Tuning an antibody against an RloB domain-containing protein

The starting design was an antibody Fv, a pair of heavy and light variable domains, set against an RloB domain-containing protein from Bacteroidota. Nothing here was measured: the structures and the outcomes alike came from computational prediction.

Target sequence, possibly one domain of the full protein: MMKKNEKLLNINVEPKLPQKKILSEQYKMVTELAKESEKVFWIIDFDNINKETRETKKGNKTPLQELKEFYDKTPDNTIIIINNPCLEFWFLLHYEPTLKYFATYADIKKELKKHLSDYEKTEKYFKNSRQDIYQHLKPNLATAINNAILTGSFDFKNTHKGLSEMHIVFNKLGLN

Starting design: VH: EVQLVESGGGLVKPGGSLKLSCAASGFTSSNKKLSWVRQTPEKRLEWVAMIFSNGSTKYYPDSVKGRFTISRDNAKNTLYLQMSSLRSEDTAMYYCARLGQLDYFDYWGQGTLVTVSS VL: DIQMTQSPASQSASLGESVTITCLASQTIFMLLAWYQQKPGKSPQLLIYATANLHDGVPSRFSGSGSGTKFSFKISSLQAEDFVSYYCQQGLDDTITFGGGTKLEIK

Modelled complex:
Amino acid sequence: MMKKNEKLLNINVEPKLPQKKILSEQYKMVTELAKESEKVFWIIDFDNINKETRETKKGNKTPLQELKEFYDKTPDNTIIIINNPCLEFWFLLHYEPTLKYFATYADIKKELKKHLSDYEKTEKYFKNSRQDIYQHLKPNLATAINNAILTGSFDFKNTHKGLSEMHIVFNKLGLN
Amino acid sequence: EVQLVESGGGLVKPGGSLKLSCAASGFTSSNKKLSWVRQTPEKRLEWVAMIFSNGSTKYYPDSVKGRFTISRDNAKNTLYLQMSSLRSEDTAMYYCARLGQLDYFDYWGQGTLVTVSS
Amino acid sequence: DIQMTQSPASQSASLGESVTITCLASQTIFMLLAWYQQKPGKSPQLLIYATANLHDGVPSRFSGSGSGTKFSFKISSLQAEDFVSYYCQQGLDDTITFGGGTKLEIK
Repeated sequence: MMKKNEKLLNINVEPKLPQKKILSEQYKMVTELAKESEKVFWIIDFDNINKETRETKKGNKTPLQELKEFYDKTPDNTIIIINNPCLEFWFLLHYEPTLKYFATYADIKKELKKHLSDYEKTEKYFKNSRQDIYQHLKPNLATAINNAILTGSFDFKNTHKGLSEMHIVFNKLGLN
Repeated sequence: EVQLVESGGGLVKPGGSLKLSCAASGFTSSNKKLSWVRQTPEKRLEWVAMIFSNGSTKYYPDSVKGRFTISRDNAKNTLYLQMSSLRSEDTAMYYCARLGQLDYFDYWGQGTLVTVSS
Repeated sequence: DIQMTQSPASQSASLGESVTITCLASQTIFMLLAWYQQKPGKSPQLLIYATANLHDGVPSRFSGSGSGTKFSFKISSLQAEDFVSYYCQQGLDDTITFGGGTKLEIK
């Protein structure tokens, strides 16, 4: 299927976005990447948006409002992918189905370590070949995709639900 | 308010040509994929063309490839469909439609009728 | 091309009943399915995207489910305005295809 349309797919698989940039700066970087790529996935951890929305002075535009505007503004070869609270929820879905709401990274990390006892969000952990997270996760990818589908899609009217839209990345790339 | 308004439909003989227009308003059209979808007299829906916001990335089904050309003018918020070598099976109501990020049609125009008959 | 087989082609039901419409894809489309409503003389309107997500303003009596190749669309507690036509659509590839449609008629 994908090879029949191969003139249409030039996929950049590198993580390009710094985790610490505010949403408007992420949008700028994503927009520039979209000019060079056939498809861009903008993967967003919702916990930071949720926290900053609660901290926004009344009367100012919240990060949640800004995110909604970006659904209209992002280039049409770009797909916004939400993880609530964060990417670690996607990792958790490799081991168990859940819709449980986790407010923070610390909450989800505790649950994830029940399956990946040495898990750390560090460059050293992700590059350690003995602890290569890809090798731990790959056997359960089909399960994770199915579990993520059951979490549904991000809904601005219901943000107190654990979810991962990462399954869309695999679906749009034709990967199972 | 999102609006899509088609024009340019009419009666044309087989082998003829026709150009459809769609005026878009109420959204930033320069950031959205736009499409033409037709509905035959038998009420079958058929996608016939899609164009990305860059104006150069375009897709067609085999049934119209080589005969139809989709184009857009982002400065005028207008979508076009140039149809040539028209056949009787091209008779349909032609809708202009906007695509969301997962290729669903979230807004549709009212349609313009094209009849191909001798 | 991915073929979408929609059934039934027509169905009768009474006010307040529930109905289910099915779409079968010729190959997996994962969850990338949408449902549309079309009233007579009007253009189609989006009801459901990504299998189960309601489009803004769509009543909760509409629901969708499924994955892979088999998908269902359900209307609970049918209202008078629901007796119109419905179409499914796959959005996996750049070759978009629709189901053949289902006309829902009041008994």

Numbering runs sequentially along each chain. Antibody residues are marked heavy or light, and all others belong to the target.

The first and second heavy loops sat against the stretch from Y71 to N77, gathering around D76. In the third, heavy Q101 lay against Y71 and I79 and hydrogen-bonded to the I80 backbone, heavy L102 touched I168, and heavy D103 paired with K172. The light chain rested on the helix carrying H167, I168 and N171. Each mutant was built from the best design so far, called the reference, and compared with it.

1. The first mutant combined heavy S53R, heavy D103N and light G91F. The serine had hydrogen-bonded to D76, while K172 had been held by the aspartate's charge and the glycine's backbone. The result was likely a far poorer binder than the reference. It could not be placed reliably on the target, so its contacts were unknown. Disturbing the polar contacts at D76 and K172 together may have been too much.

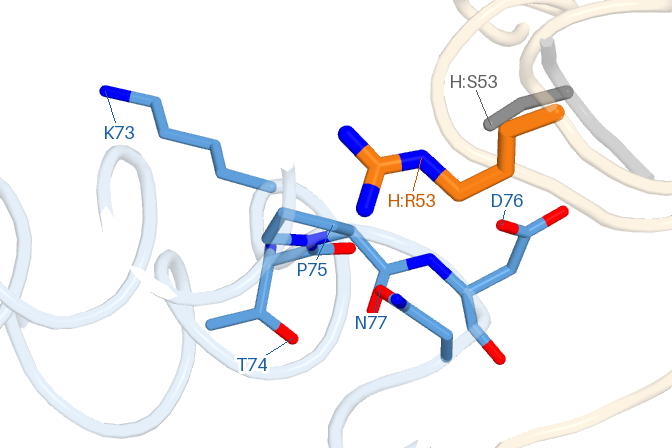
Heavy S53R overlaid on the reference pose near P75, D76 and N77, with the old side chain in gray, the new one in orange and target residues in blue. In every panel, a dashed line is a polar contact in that particular model; the text counts only contacts that most of the models share.

2. Heavy Y59T changed a residue with no lasting target contact, and heavy D103N changed the salt-bridge partner of K172. With both in the sequence, predicted affinity was much lower, and no dependable pose emerged. Asparagine keeps aspartate's shape without its charge, so the starting pose may have relied on that salt bridge, though the tyrosine could also have been supporting its own loop.

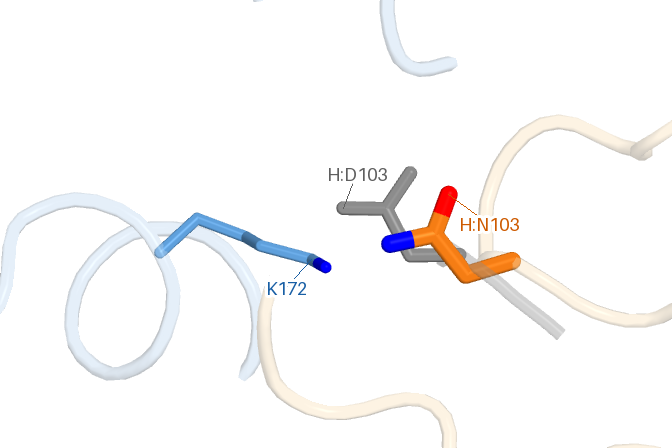
Heavy D103N beside the target's K172.

3. Next came heavy N31Y, heavy F52R and light N53R. Heavy N31 had hydrogen-bonded to the K73 backbone, heavy F52 had lain against D76 and N77, and light N53 had grazed S153. The swaps left the modelled interaction about as strong as before, and were not kept. The tyrosine leaned on K73, heavy R52 formed a salt bridge with D76, and light R53 rested on S153. These gains were perhaps offset by lost hydrogen bonds, including those from the backbones of heavy K33 to D76 and light G91 to K172.

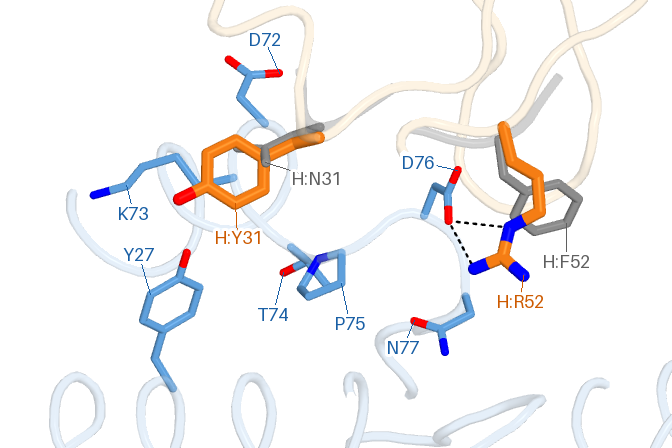
Heavy N31Y and F52R with the target stretch from D72 to N77.

4. Heavy S53I replaced the serine bonded to D76, while light L32I and L92V altered leucines that only brushed N171 and K172. This mutant was predicted to be the weaker binder by a wide margin, and its position was uncertain. Isoleucine has no hydroxyl to offer an aspartate, a plausible cause, although the light swaps may have contributed.

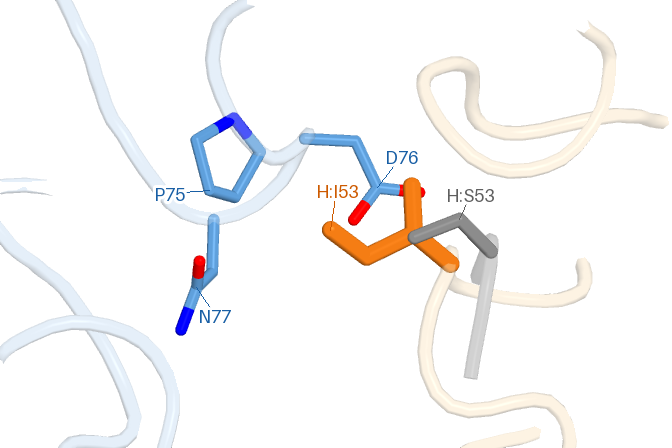
Heavy S53I overlaid on the reference pose, next to P75, D76 and N77.

5. Heavy F52L shrank the side chain lying on D76 and N77, and heavy L102F enlarged the one touching I168. For binding, the pair presumably made the design far inferior to the reference. No trustworthy complex came out, leaving no contacts to explain why two swaps among hydrophobic residues cost so much.

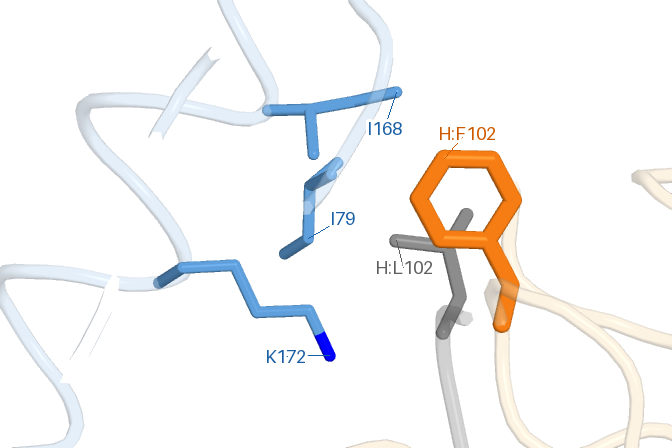
Heavy L102F among I79, I168 and K172.

6. Heavy S53R returned, now with light N53L and D94E. The serine had bonded to D76, light N53 had just reached S153, and light D94 had had no regular partner. This was likely a much poorer binder, again without a settled pose. Every mutant that replaced heavy S53 had fared badly, suggesting that a small hydrogen-bonding residue suited the spot, though it was never changed alone.

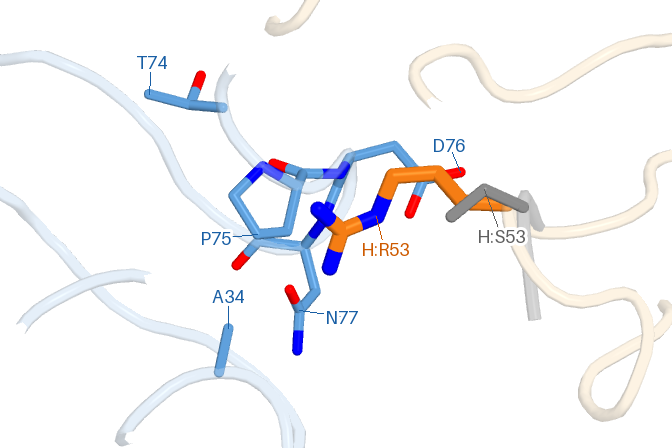
Heavy S53R superimposed on the reference pose, with A34 and T74 through N77.

7. This mutant carried heavy L102Y, light F30M and light T95P. The leucine had touched I168, the phenylalanine N171, and the threonine nothing consistently. Once these swaps were in, computed affinity was much higher, and the mutant became the reference. The tyrosine reached I79 as well as I168, the methionine spanned I149 and N171, and the proline made no lasting contact. The whole antibody also shifted: heavy R98 paired with D72, heavy Q101 settled against I80, and light N53 met D155. Light M31 left I168, and heavy D103 and light G91 gave up their bonds to K172, which this pose evidently did not need. Broader coverage of the target's isoleucines may explain the gain, but no single swap can be credited.

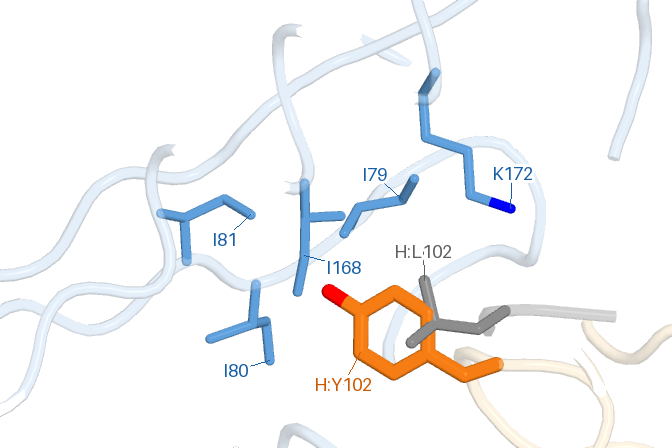
Heavy L102Y with I79, I80, I81, I168 and K172.

8. Heavy Y102R replaced the tyrosine lying on I79 and I168, and light L92M replaced a leucine that skimmed N171. Together they undermined the predicted interaction. The arginine still touched I168, bonded to the I80 backbone and formed a salt bridge with E165, while the methionine pressed against N171. Heavy Q101 gained a hydrogen bond to the T78 backbone, but neither it nor the arginine now covered I79. The added polar contacts may not have repaid that loss of hydrophobic packing.

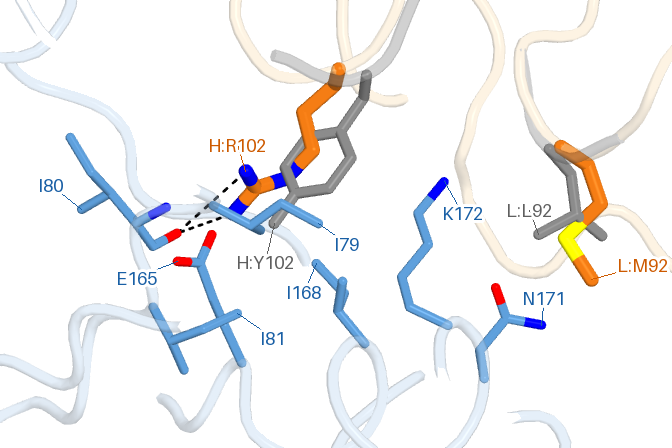
Heavy Y102R and light L92M near I79, I80, E165, I168 and N171.

9. Heavy F52R was paired with light M31N. In the reference, the phenylalanine rested on D76 and the methionine on I149 and L150. The mutant was modelled as the stronger binder, and both swaps were carried forward. The arginine formed salt bridges with E38 and D76, and the asparagine hydrogen-bonded to S153 and H167. Heavy K32 also gained a salt bridge with D72 and light L32 met I168, while heavy N31 and K33 lost backbone bonds to D76. Both new side chains seemed to suit their polar surroundings, but their contributions could not be separated.

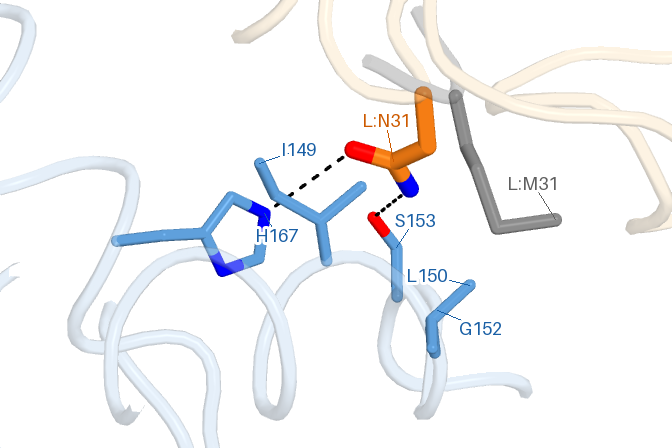
Light M31N surrounded by I149, L150, S153 and H167.

10. Light M30H changed the methionine lying across I149, H167 and N171, and light D56L changed an aspartate that by now bridged K68 and K157. These swaps presumably left the binder far inferior to the reference. The histidine only grazed I149, N171 and N176, and the leucine found no stable partner. Light L32 also came away from I168, light N53 from D155, and the light L54 backbone from K157. Losing packing and charge pairing together probably loosened the light chain's hold.

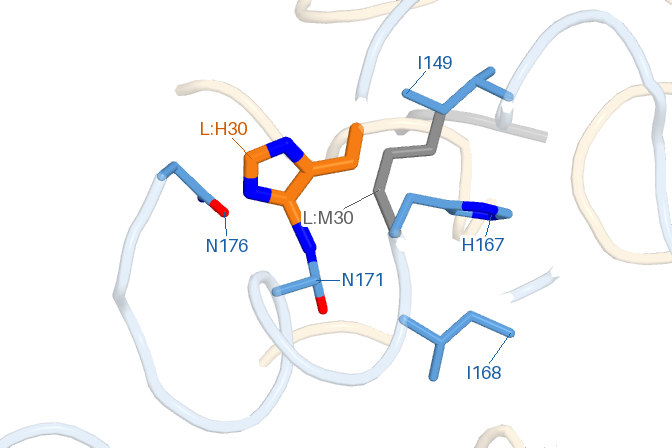
Light M30H facing I149, H167, N171 and N176.

11. Heavy K32H came with light N53S and L54N. The lysine had paired with D72 and bonded to the Y71 backbone. Light N53 had bonded to the backbones of S153 and F154 and touched D155, and the light L54 backbone had bonded to K157. The likely result was a far poorer binder, with no reliable placement. Histidine is mostly uncharged at neutral pH and serine is shorter than asparagine, so either might have failed to keep the old contacts.

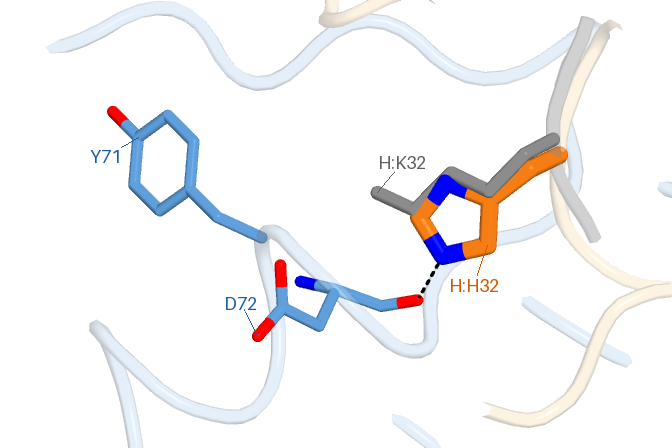
Heavy K32H next to Y71 and D72.

12. Light L54Y and D56G replaced the leucine whose backbone bonded to K157 and the aspartate paired with K68 and K157. With them in place, expected affinity fell sharply. Neither new residue held on to the target, light L32 left I168, and light N53 lost its S153 bond and D155 contact. The resemblance to mutant 10 suggested that light D56 anchored this loop, although it was not swapped alone in either.

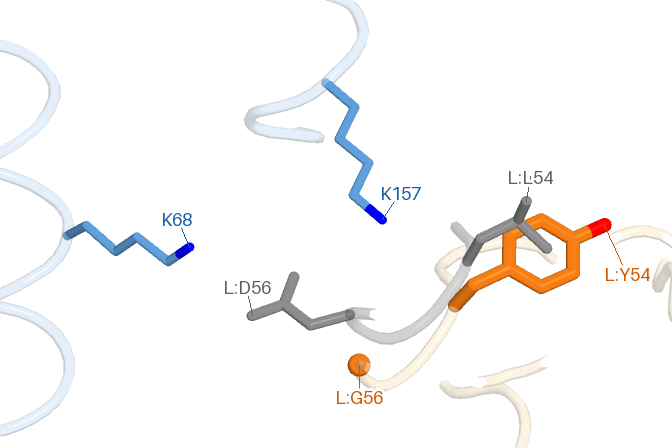
Light D56G and L54Y with K68 and K157.

13. Light N53S, L54K and D56R all fell in the second light loop, where the old residues had engaged S153 through D155, K157 and K68. The mutant was predicted to be much the weaker binder, and it had no convincing pose. Positive side chains facing the target's lysines plausibly turned attraction into repulsion.

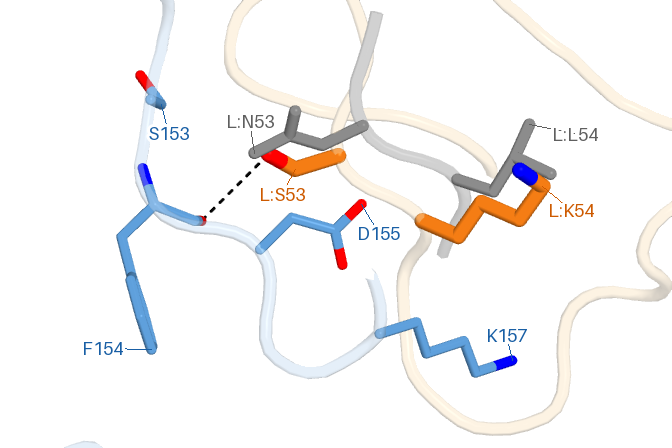
Light N53S and L54K alongside S153, F154, D155 and K157.

14. Heavy R52Y replaced the arginine bridging E38 and D76, and light D94L changed a residue with no persistent contact. In binding, this presumably put the mutant on par with the reference, which stayed in place. The tyrosine lay against D76. The arginine's salt bridges vanished, as did the one between heavy K32 and D72, but heavy N31 and K33 regained backbone bonds to D76, apparently an even trade.

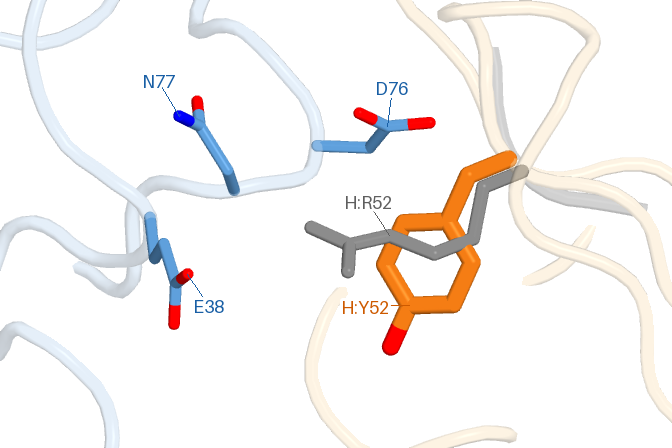
Heavy R52Y near E38, D76 and N77.

The best design overall was mutant 9, carrying heavy F52R and L102Y with light F30M, M31N and T95P. It was predicted to bind far better than the starting design, and its interface was modelled with confidence.

Final design: VH: EVQLVESGGGLVKPGGSLKLSCAASGFTSSNKKLSWVRQTPEKRLEWVAMIRSNGSTKYYPDSVKGRFTISRDNAKNTLYLQMSSLRSEDTAMYYCARLGQYDYFDYWGQGTLVTVSS VL: DIQMTQSPASQSASLGESVTITCLASQTIMNLLAWYQQKPGKSPQLLIYATANLHDGVPSRFSGSGSGTKFSFKISSLQAEDFVSYYCQQGLDDPITFGGGTKLEIK

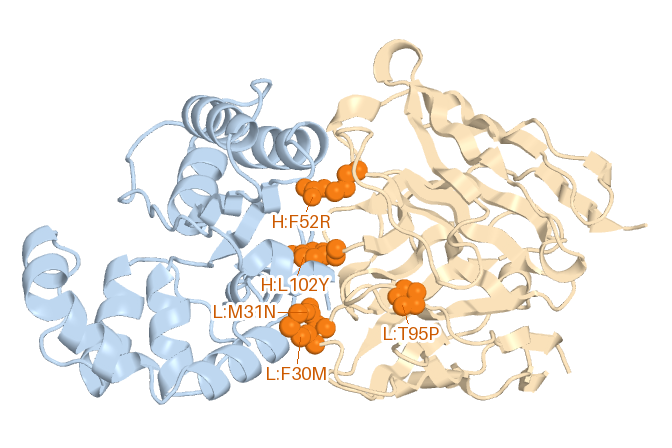
The whole final complex, with the target in pale blue, the antibody in pale orange and the side chains that differ from the start as orange spheres.

Against this target, the predictions favored a hydrophobic center with well-matched polar edges, though swaps always came in groups and each preference is an inference. At the center, they favored heavy Q101 against Y71, I79 and the I80 backbone, tyrosine at heavy 102 and leucine at light 32 against I168, and a flexible nonpolar residue such as methionine at light 30. Mutants with arginine or phenylalanine at heavy 102, or histidine at light 30, fared worse.

On the acidic edge, they favored lysine at heavy 32 for D72 and a small hydrogen-bonding serine at heavy 53 for D76. Heavy 52 was more forgiving, with arginine and aromatic residues performing similarly. On the light side, they favored asparagines at light 31 and 53 to bond around S153, and a negative charge at light 56 facing K68 and K157. The clearest things to avoid were bulk at heavy 53 and removing or reversing the charge at light 56.